An arginine on one strand of the HalOD1 output domain-containing protein from Halomicrobium stood out in a site otherwise made of hydrophobic and acidic residues. This protein was the target for a nanobody binder. All structures and binding effects were computed, and experiments would be needed to confirm them.

Target sequence: MTDGHQSVASTVSPPDDPTLEYEREAEEPLVDAVVAAVGDATGTSVTDLQPLYSAVDPDALEALVESGGDVAIAFEYGSRRVVVDGERSVTVY

Starting nanobody: QVQLQESGGGLVQAGGSLRLSCAASGNTGSINFRGWYRQAPGKEREFVAGISGGMEIYADSVKGRFTISRDNAKNTVYLQMNSLKPEDTAVYYCAAHDRITERDYWGQGTQVTVSS

Predicted complex (target, then binder):
């Protein structure tokens, strides 16, 4: 069994490599998708994550996505950078 | 009243970088949006990037190349523009929105020219 410390993997990841790319279901609320994506990326139960509203206004986030503009939205949540791009894509870095 | 002053525009080669600054002065306590718009010759003014309530918002045409940021101590918003293309050539305007008075404020604009 290899019992070596794996510290190199945690320090060599490029800053632009996503931990998780989450594709939102058509009827899934965006807030739920963001919380689920960060929970999956961090290995944290969604009930143990901070509430999304402590990081961003979730109604404002929903309104921007639903406006149909060609925009990407980035913010910090759960100590991760989250990018929402279009109606279906949530990426956690 | 809020006054916005852009700086940092200029001429740059394609693939290059430029950083725009927008210093705000006056009564800024109820500003809930700061952002950048641009207008190219013969085109309508278009949104580039904005910052509001912890969110950074980017037009698809600039995502991954431009980064908006702010320094609250200096009351200044920045637009870092990397990997510039000739189609980024425009007058760039900073803007702010006051959520209480519902007024919009605009800078005078700064020219960015990207040569191929």
């Amino acid at each position: 069994m290899t019992d070596g410390h794996q510290s190199v993997a945690s320090t060599v990841s490029p800053p632009d490599d996503p931990t998780l790319e989450y594709e939102r279901e058509a009827e899934e609320p965006l807030v739920d998708a963001v919380v689920a994506a960060v929970g999956d990326a961090t290995g944290t139960s969604v009930t143990d994550l901070q509430p999304l509203y402590s990081a961003v206004d979730p109604d404002a986030l929903e309104a921007l996505v639903e406006s149909g503009g060609d925009v990407a939205i980035a913010f910090e949540y759960g100590s991760r950078r989250v990018v929402v791009d279009g109606e279906r894509s949530v990426t956690v870095y | 009243q809020v006054q916005l002053q852009e700086s940092g525009g200029g001429l740059v080669q394609a693939g290059g970088s430029l950083r725009l600054s927008c210093a705000a002065s006056g009564n800024t306590g109820s500003i809930n949006f700061r952002g950048w718009y641009r207008q190219a010759p013969g085109k309508e003014r278009e949104f580039v990037a904005g910052i509001s309530g912890g969110m950074e918002i980017y037009a698809d045409s600039v995502k991954g190349r431009f980064t908006i940021s702010r320094d609250n101590a200096k009351n200044t918003v920045y637009l870092q523009m990397n990997s510039l293309k000739p189609e980024d050539t425009a007058v760039y305007y900073c803007a702010a929105h006051d959520r209480i008075t519902e007024r919009d404020y605009w800078g005078q604009g700064t020219q960015v020219t990207v040569s191929s």

In the starting model, binder E56, Y58 and D60 formed backbone hydrogen bonds with target A74, A72 and D70, respectively. Binder M55 and I57, both in CDR2, lay against a hydrophobic patch spanning helix and strand, while framework F47 met target V71. Salt bridges joined binder E56 to target R81 and binder K63 to target D85. Each mutant was compared with the template, the best design up to that point.

## Mutant 1

G53S/E56V ranked far lower than the starting design, and no reliable complex was predicted. Binder G53 had made no consistent contact, whereas E56 had paired with target R81. Valine cannot form that salt bridge, a plausible cause, although replacing glycine may also have strained CDR2.

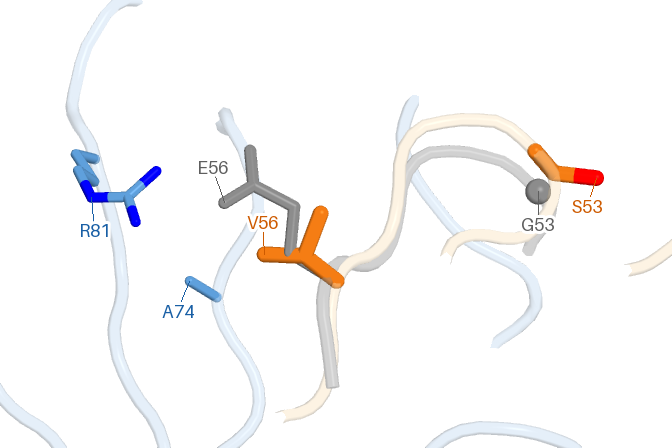
G53S/E56V laid onto the earlier pose near target A74 and R81, with old side chains gray, new ones orange and target residues blue. Each close-up shows one of several predicted models, with close polar atoms joined by dashes; the description keeps to bonds found in a majority of the models.

## Mutant 2

G29S/S52L ranked higher and became the template. In CDR2, leucine brushed target A60 and L64, where serine had made no lasting contact, perhaps extending the hydrophobic interface. Binder position 29, in CDR1, did not engage the target before or after.

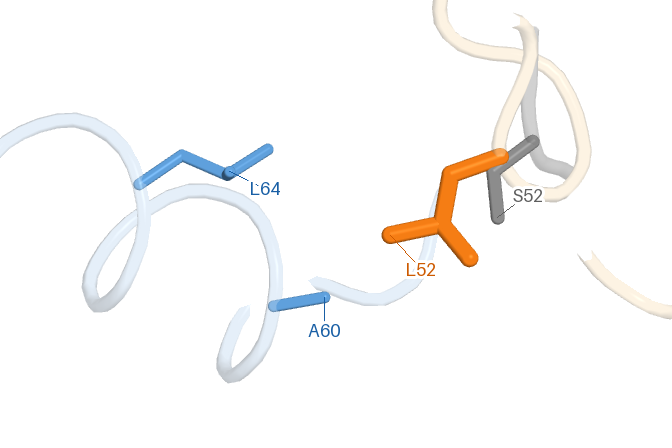
S52L near target A60 and L64, with the old binder laid onto the new pose.

## Mutant 3

G54N/R99E was predicted to bind more tightly, and both mutations were carried forward. Binder G54 had only grazed the target, whereas asparagine formed a hydrogen bond to the backbone of target A55. This was the likelier contribution, since neither residue at CDR3 position 99 made a steady contact.

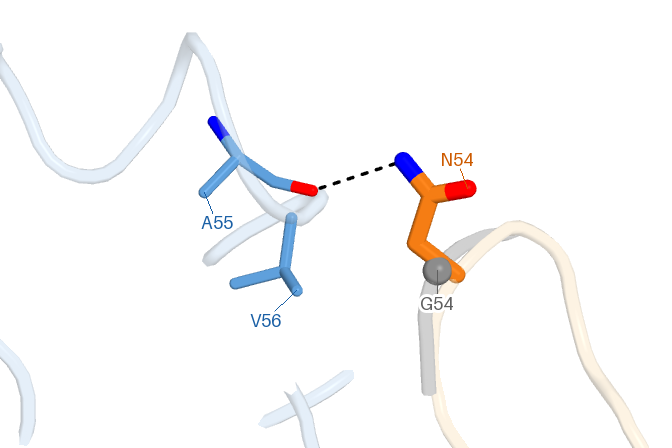
G54N beside target A55 and V56.

## Mutant 4

N54W/M55W was far inferior by the score and yielded no dependable pose. In the template, N54 bonded to target A55, and M55 nestled among target V56, A60, L61, L64, I73 and F75. Two adjacent indole rings were probably too bulky for this space.

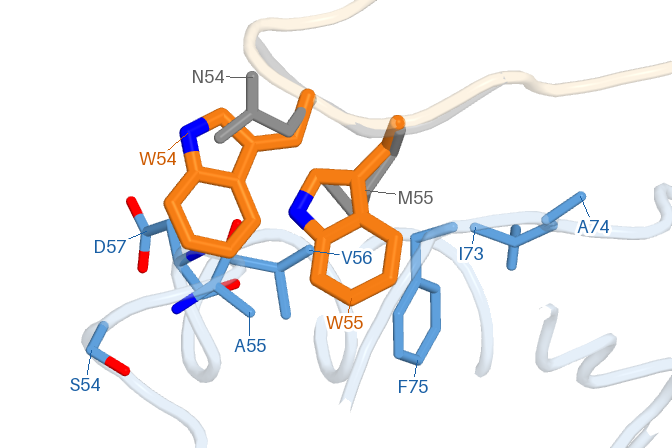
N54W/M55W laid onto the earlier pose near target A55, V56, I73 and F75.

## Mutant 5

M55N/A59H also ranked far lower, leaving the binding mode uncertain. Asparagine put a polar amide where methionine had covered hydrophobic side chains, which was probably costly. Histidine may have added crowding, as binder A59 in CDR2 had lightly touched target D70 and V71.

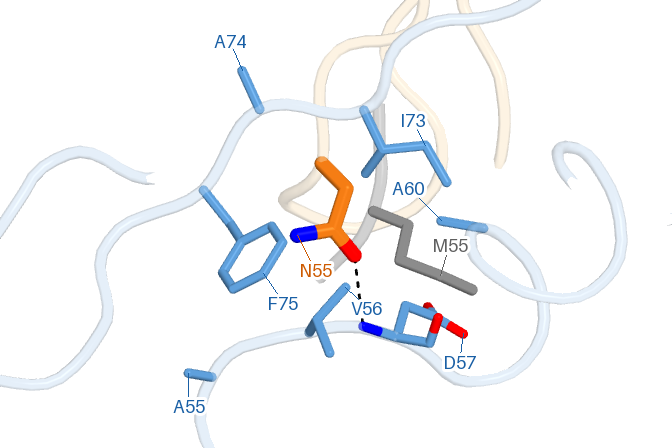
M55N with target V56, A60, I73 and F75.

## Mutant 6

L52F/N54Q left the ranking about the same and was not adopted. Binder F52 rested more fully on target A60 than leucine had, while Q54 lost the hydrogen bond to target A55. The effects may have cancelled, or both may have been small.

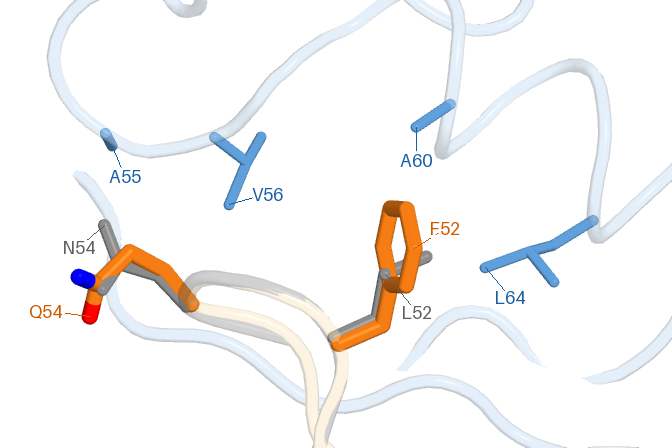
L52F/N54Q with target A55, V56, A60 and L64.

## Mutant 7

M55I/Y58V was predicted to bind more weakly. Binder I55 lost methionine's contacts with target A60 and F75, suggesting that a β-branched side chain fitted less well. Binder V58 kept the backbone bond to target A72, though losing tyrosine may still have mattered. Binder D60 gained a contact with target V71.

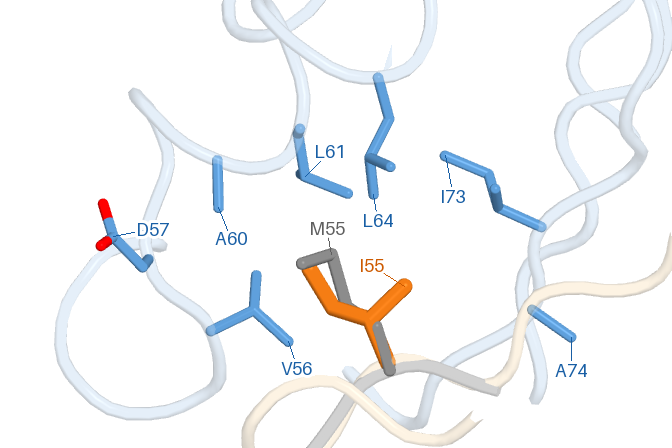
M55I among target V56, A60, L61, L64 and I73.

## Mutant 8

M55Y/I57F ranked far below the template and could not be placed with confidence. Binder I57 had lain against target L64 and V71, next to the surface covered by M55. Aromatic rings at both positions may have overfilled the patch.

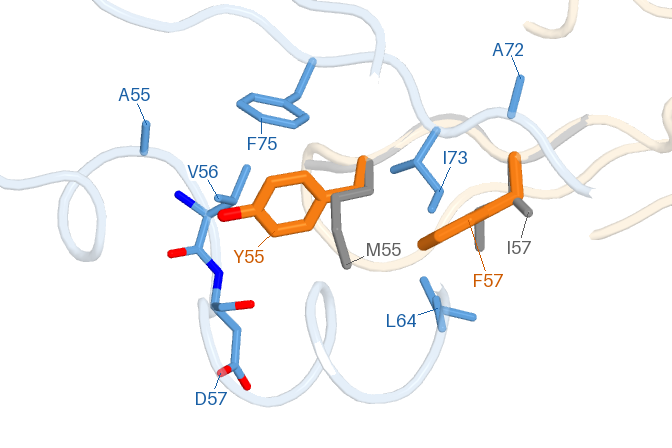
M55Y/I57F laid onto the earlier pose near target V56, L64, I73 and F75.

## Mutant 9

T28I/M55L was superior by the score and became the template. Binder L55 kept methionine's contacts except that with target L64, and binder E56 gained packing against target A74. Position 28 in CDR1 made no steady contact in either form. Leucine, being less flexible than methionine, may have settled into the patch at lower cost, but its effect was not isolated.

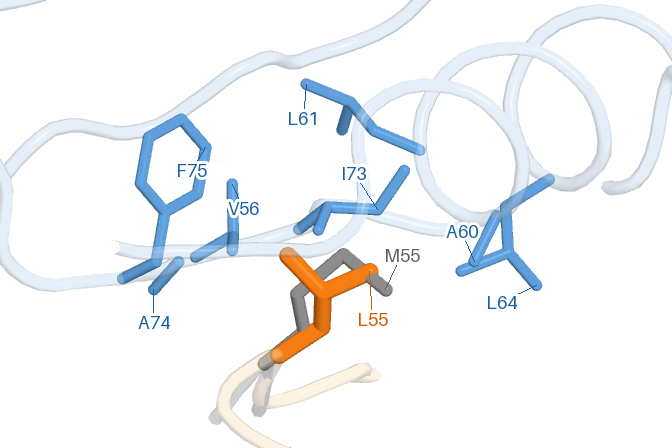
M55L among target V56, A60, L61, L64, I73 and F75.

## Mutant 10

Weaker binding was predicted for L55F/Y58S. Binder F55 retained leucine's partners and, like binder L52, gained packing on target L64. Binder S58 kept its backbone bond, but E56 no longer packed against target A74. These contacts did not clearly explain the decline.

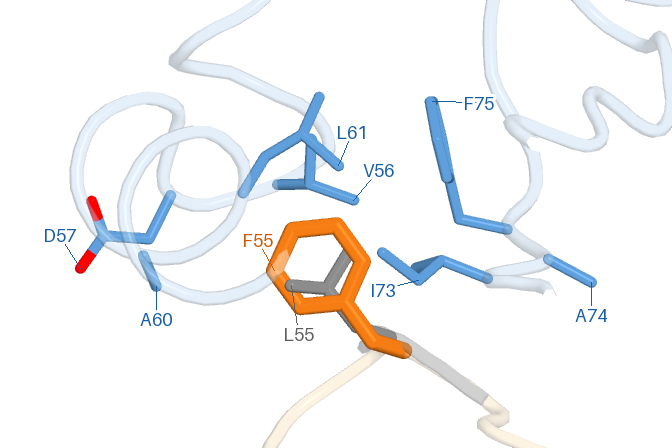
L55F among target V56, A60, L61, I73 and F75.

## Mutant 11

L55I/I57F ranked far lower, with no credible pose. Both replaced residues had covered the target's hydrophobic patch. Isoleucine at binder position 55 had allowed a pose in mutant 7, whereas both mutants carrying F57 lacked one, suggesting that the ring fitted poorly against target L64 and V71.

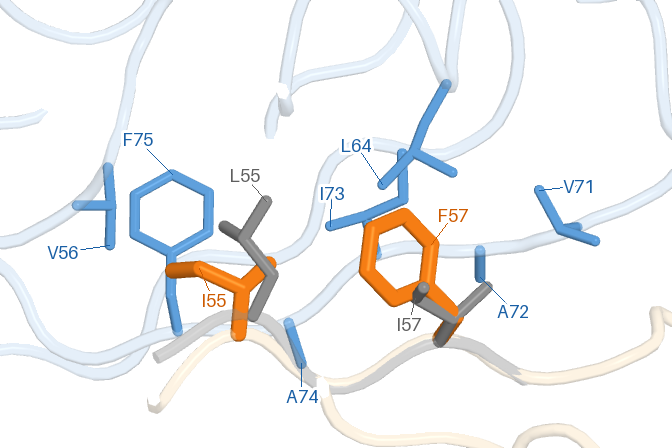
L55I/I57F laid onto the earlier pose near target V56, L64, V71 and I73.

## Mutant 12

I57V/A59V scored about level with the template, which was retained. The shorter binder V57 held target V71 but lost L64, while binder V59 skimmed target D70 and V71 as alanine had. Binder F47 also lost its contact with target V71, so some of this packing appeared dispensable.

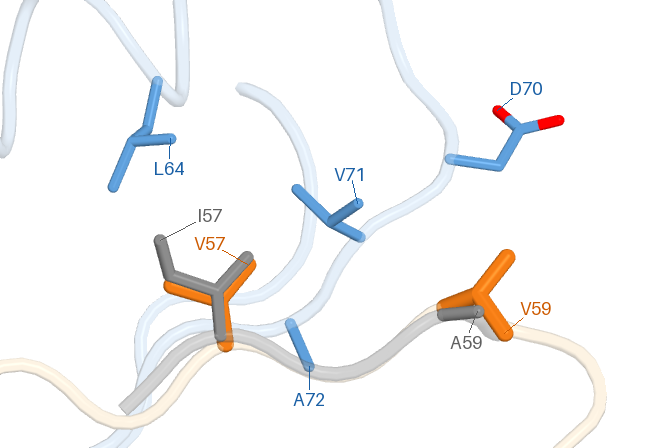
I57V/A59V with target L64, D70, V71 and A72.

## Mutant 13

N54Q/I57P made little difference to the ranking and was not kept. Binder Q54 traded the hydrogen bond for packing on target V56, and binder P57 kept target L64 but lost V71. Binder L52 and L55 both gained packing on target L64, possibly compensating.

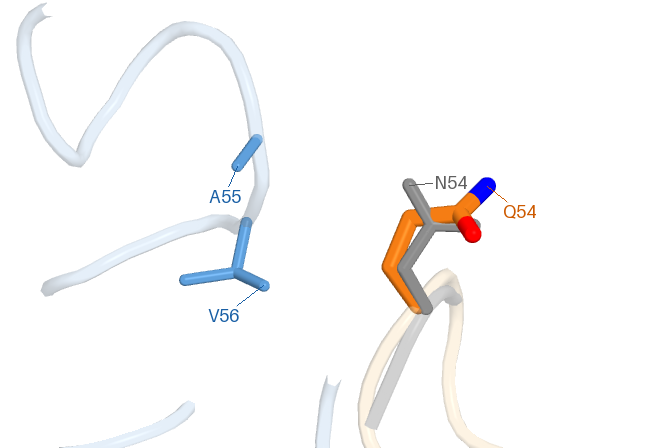
N54Q beside target A55 and V56.

## Mutant 14

N54V/L55M was inferior by the score. Binder V54 leaned on target V56 but could not bond to target A55. Methionine regained target L64, while binder E56 lost its packing on target A74. This reversed the contact changes of mutant 9 and was consistent with a preference for leucine, although valine may have contributed.

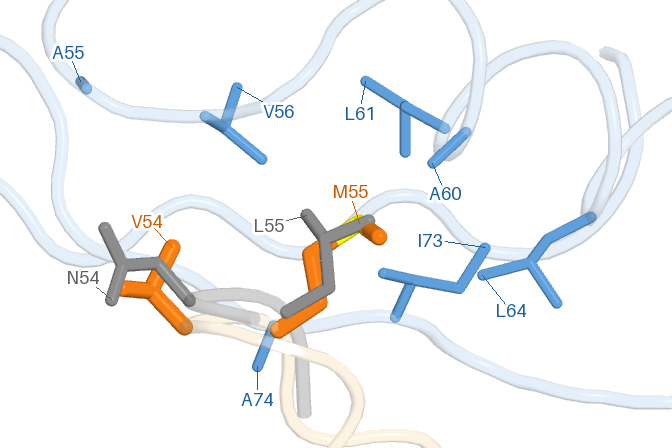
N54V/L55M with target A55, V56, L64 and A74.

## Mutant 15

Far weaker binding was predicted for N54F/Y58Q, and no pose was well defined. Binder N54 and Y58 had bonded to the backbone of target A55 and A72, respectively. As in mutant 4, a large ring at binder position 54 may not have fitted, though an effect of glutamine could not be excluded.

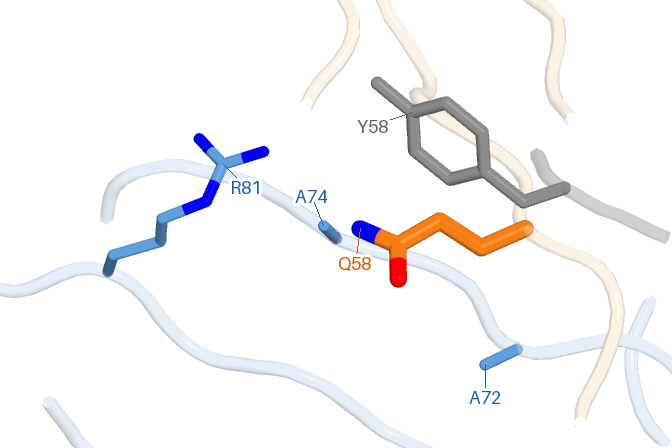
Y58Q near target A72, A74 and R81.

## Mutant 16

N54A/Y58F ranked about the same, and the template stood. Binder F58 preserved the backbone bond to target A72, while binder A54 gave up the hydrogen bond and made only glancing contacts. Neither the asparagine amide nor the tyrosine hydroxyl seemed essential.

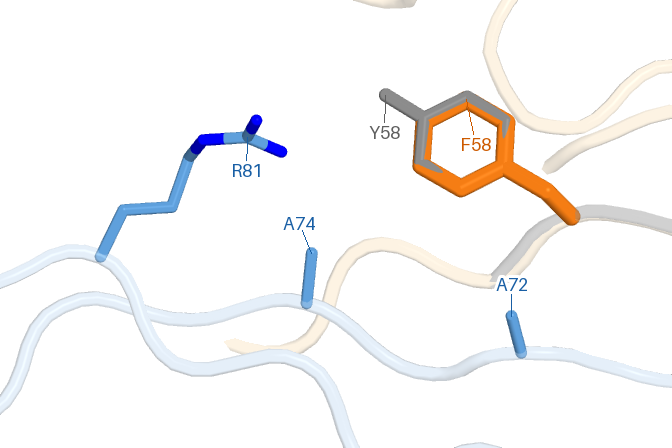
Y58F near target A72, A74 and R81.

## Final design and target preferences

The best design was mutant 9, which carried T28I/G29S/S52L/G54N/M55L/R99E relative to the start. It ranked far higher than the starting nanobody, and its interface was predicted with confidence.

Final sequence: QVQLQESGGGLVQAGGSLRLSCAASGNISSINFRGWYRQAPGKEREFVAGILGNLEIYADSVKGRFTISRDNAKNTVYLQMNSLKPEDTAVYYCAAHDEITERDYWGQGTQVTVSS

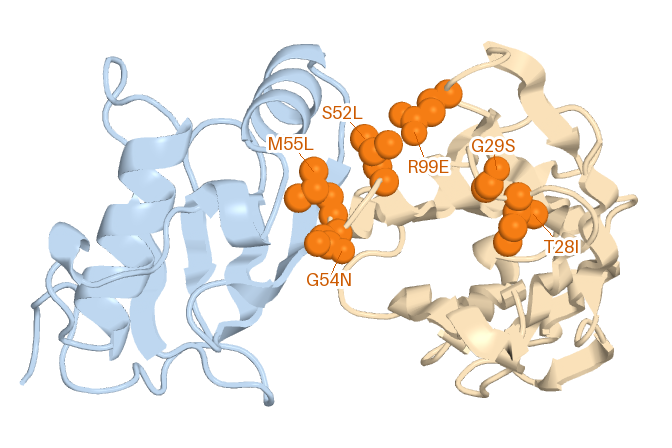
The final complex, with the target pale blue, the binder pale orange and side chains that differ from the start as orange spheres.

The predictions favored a binder that paired its backbone with the target through positions 56, 58 and 60 and covered the adjacent hydrophobic patch with aliphatic side chains. Leucine was preferred at binder position 55, against target V56, A60, L61, I73 and F75. Isoleucine suited position 57, with valine and proline tolerated, and leucine or phenylalanine suited position 52. Binder E56 and K63 retained their salt bridges to target R81 and D85.

At binder position 54, asparagine offered a hydrogen bond, although alanine and glutamine were tolerated. Position 58 bonded through its backbone, yet only mutants with tyrosine or phenylalanine there held their rank. The predictions disfavored aromatic rings at positions 54, 55 and 57, a polar or β-branched residue at 55, and loss of the glutamate at 56. Because mutations came in pairs, these single-position preferences remained inferences.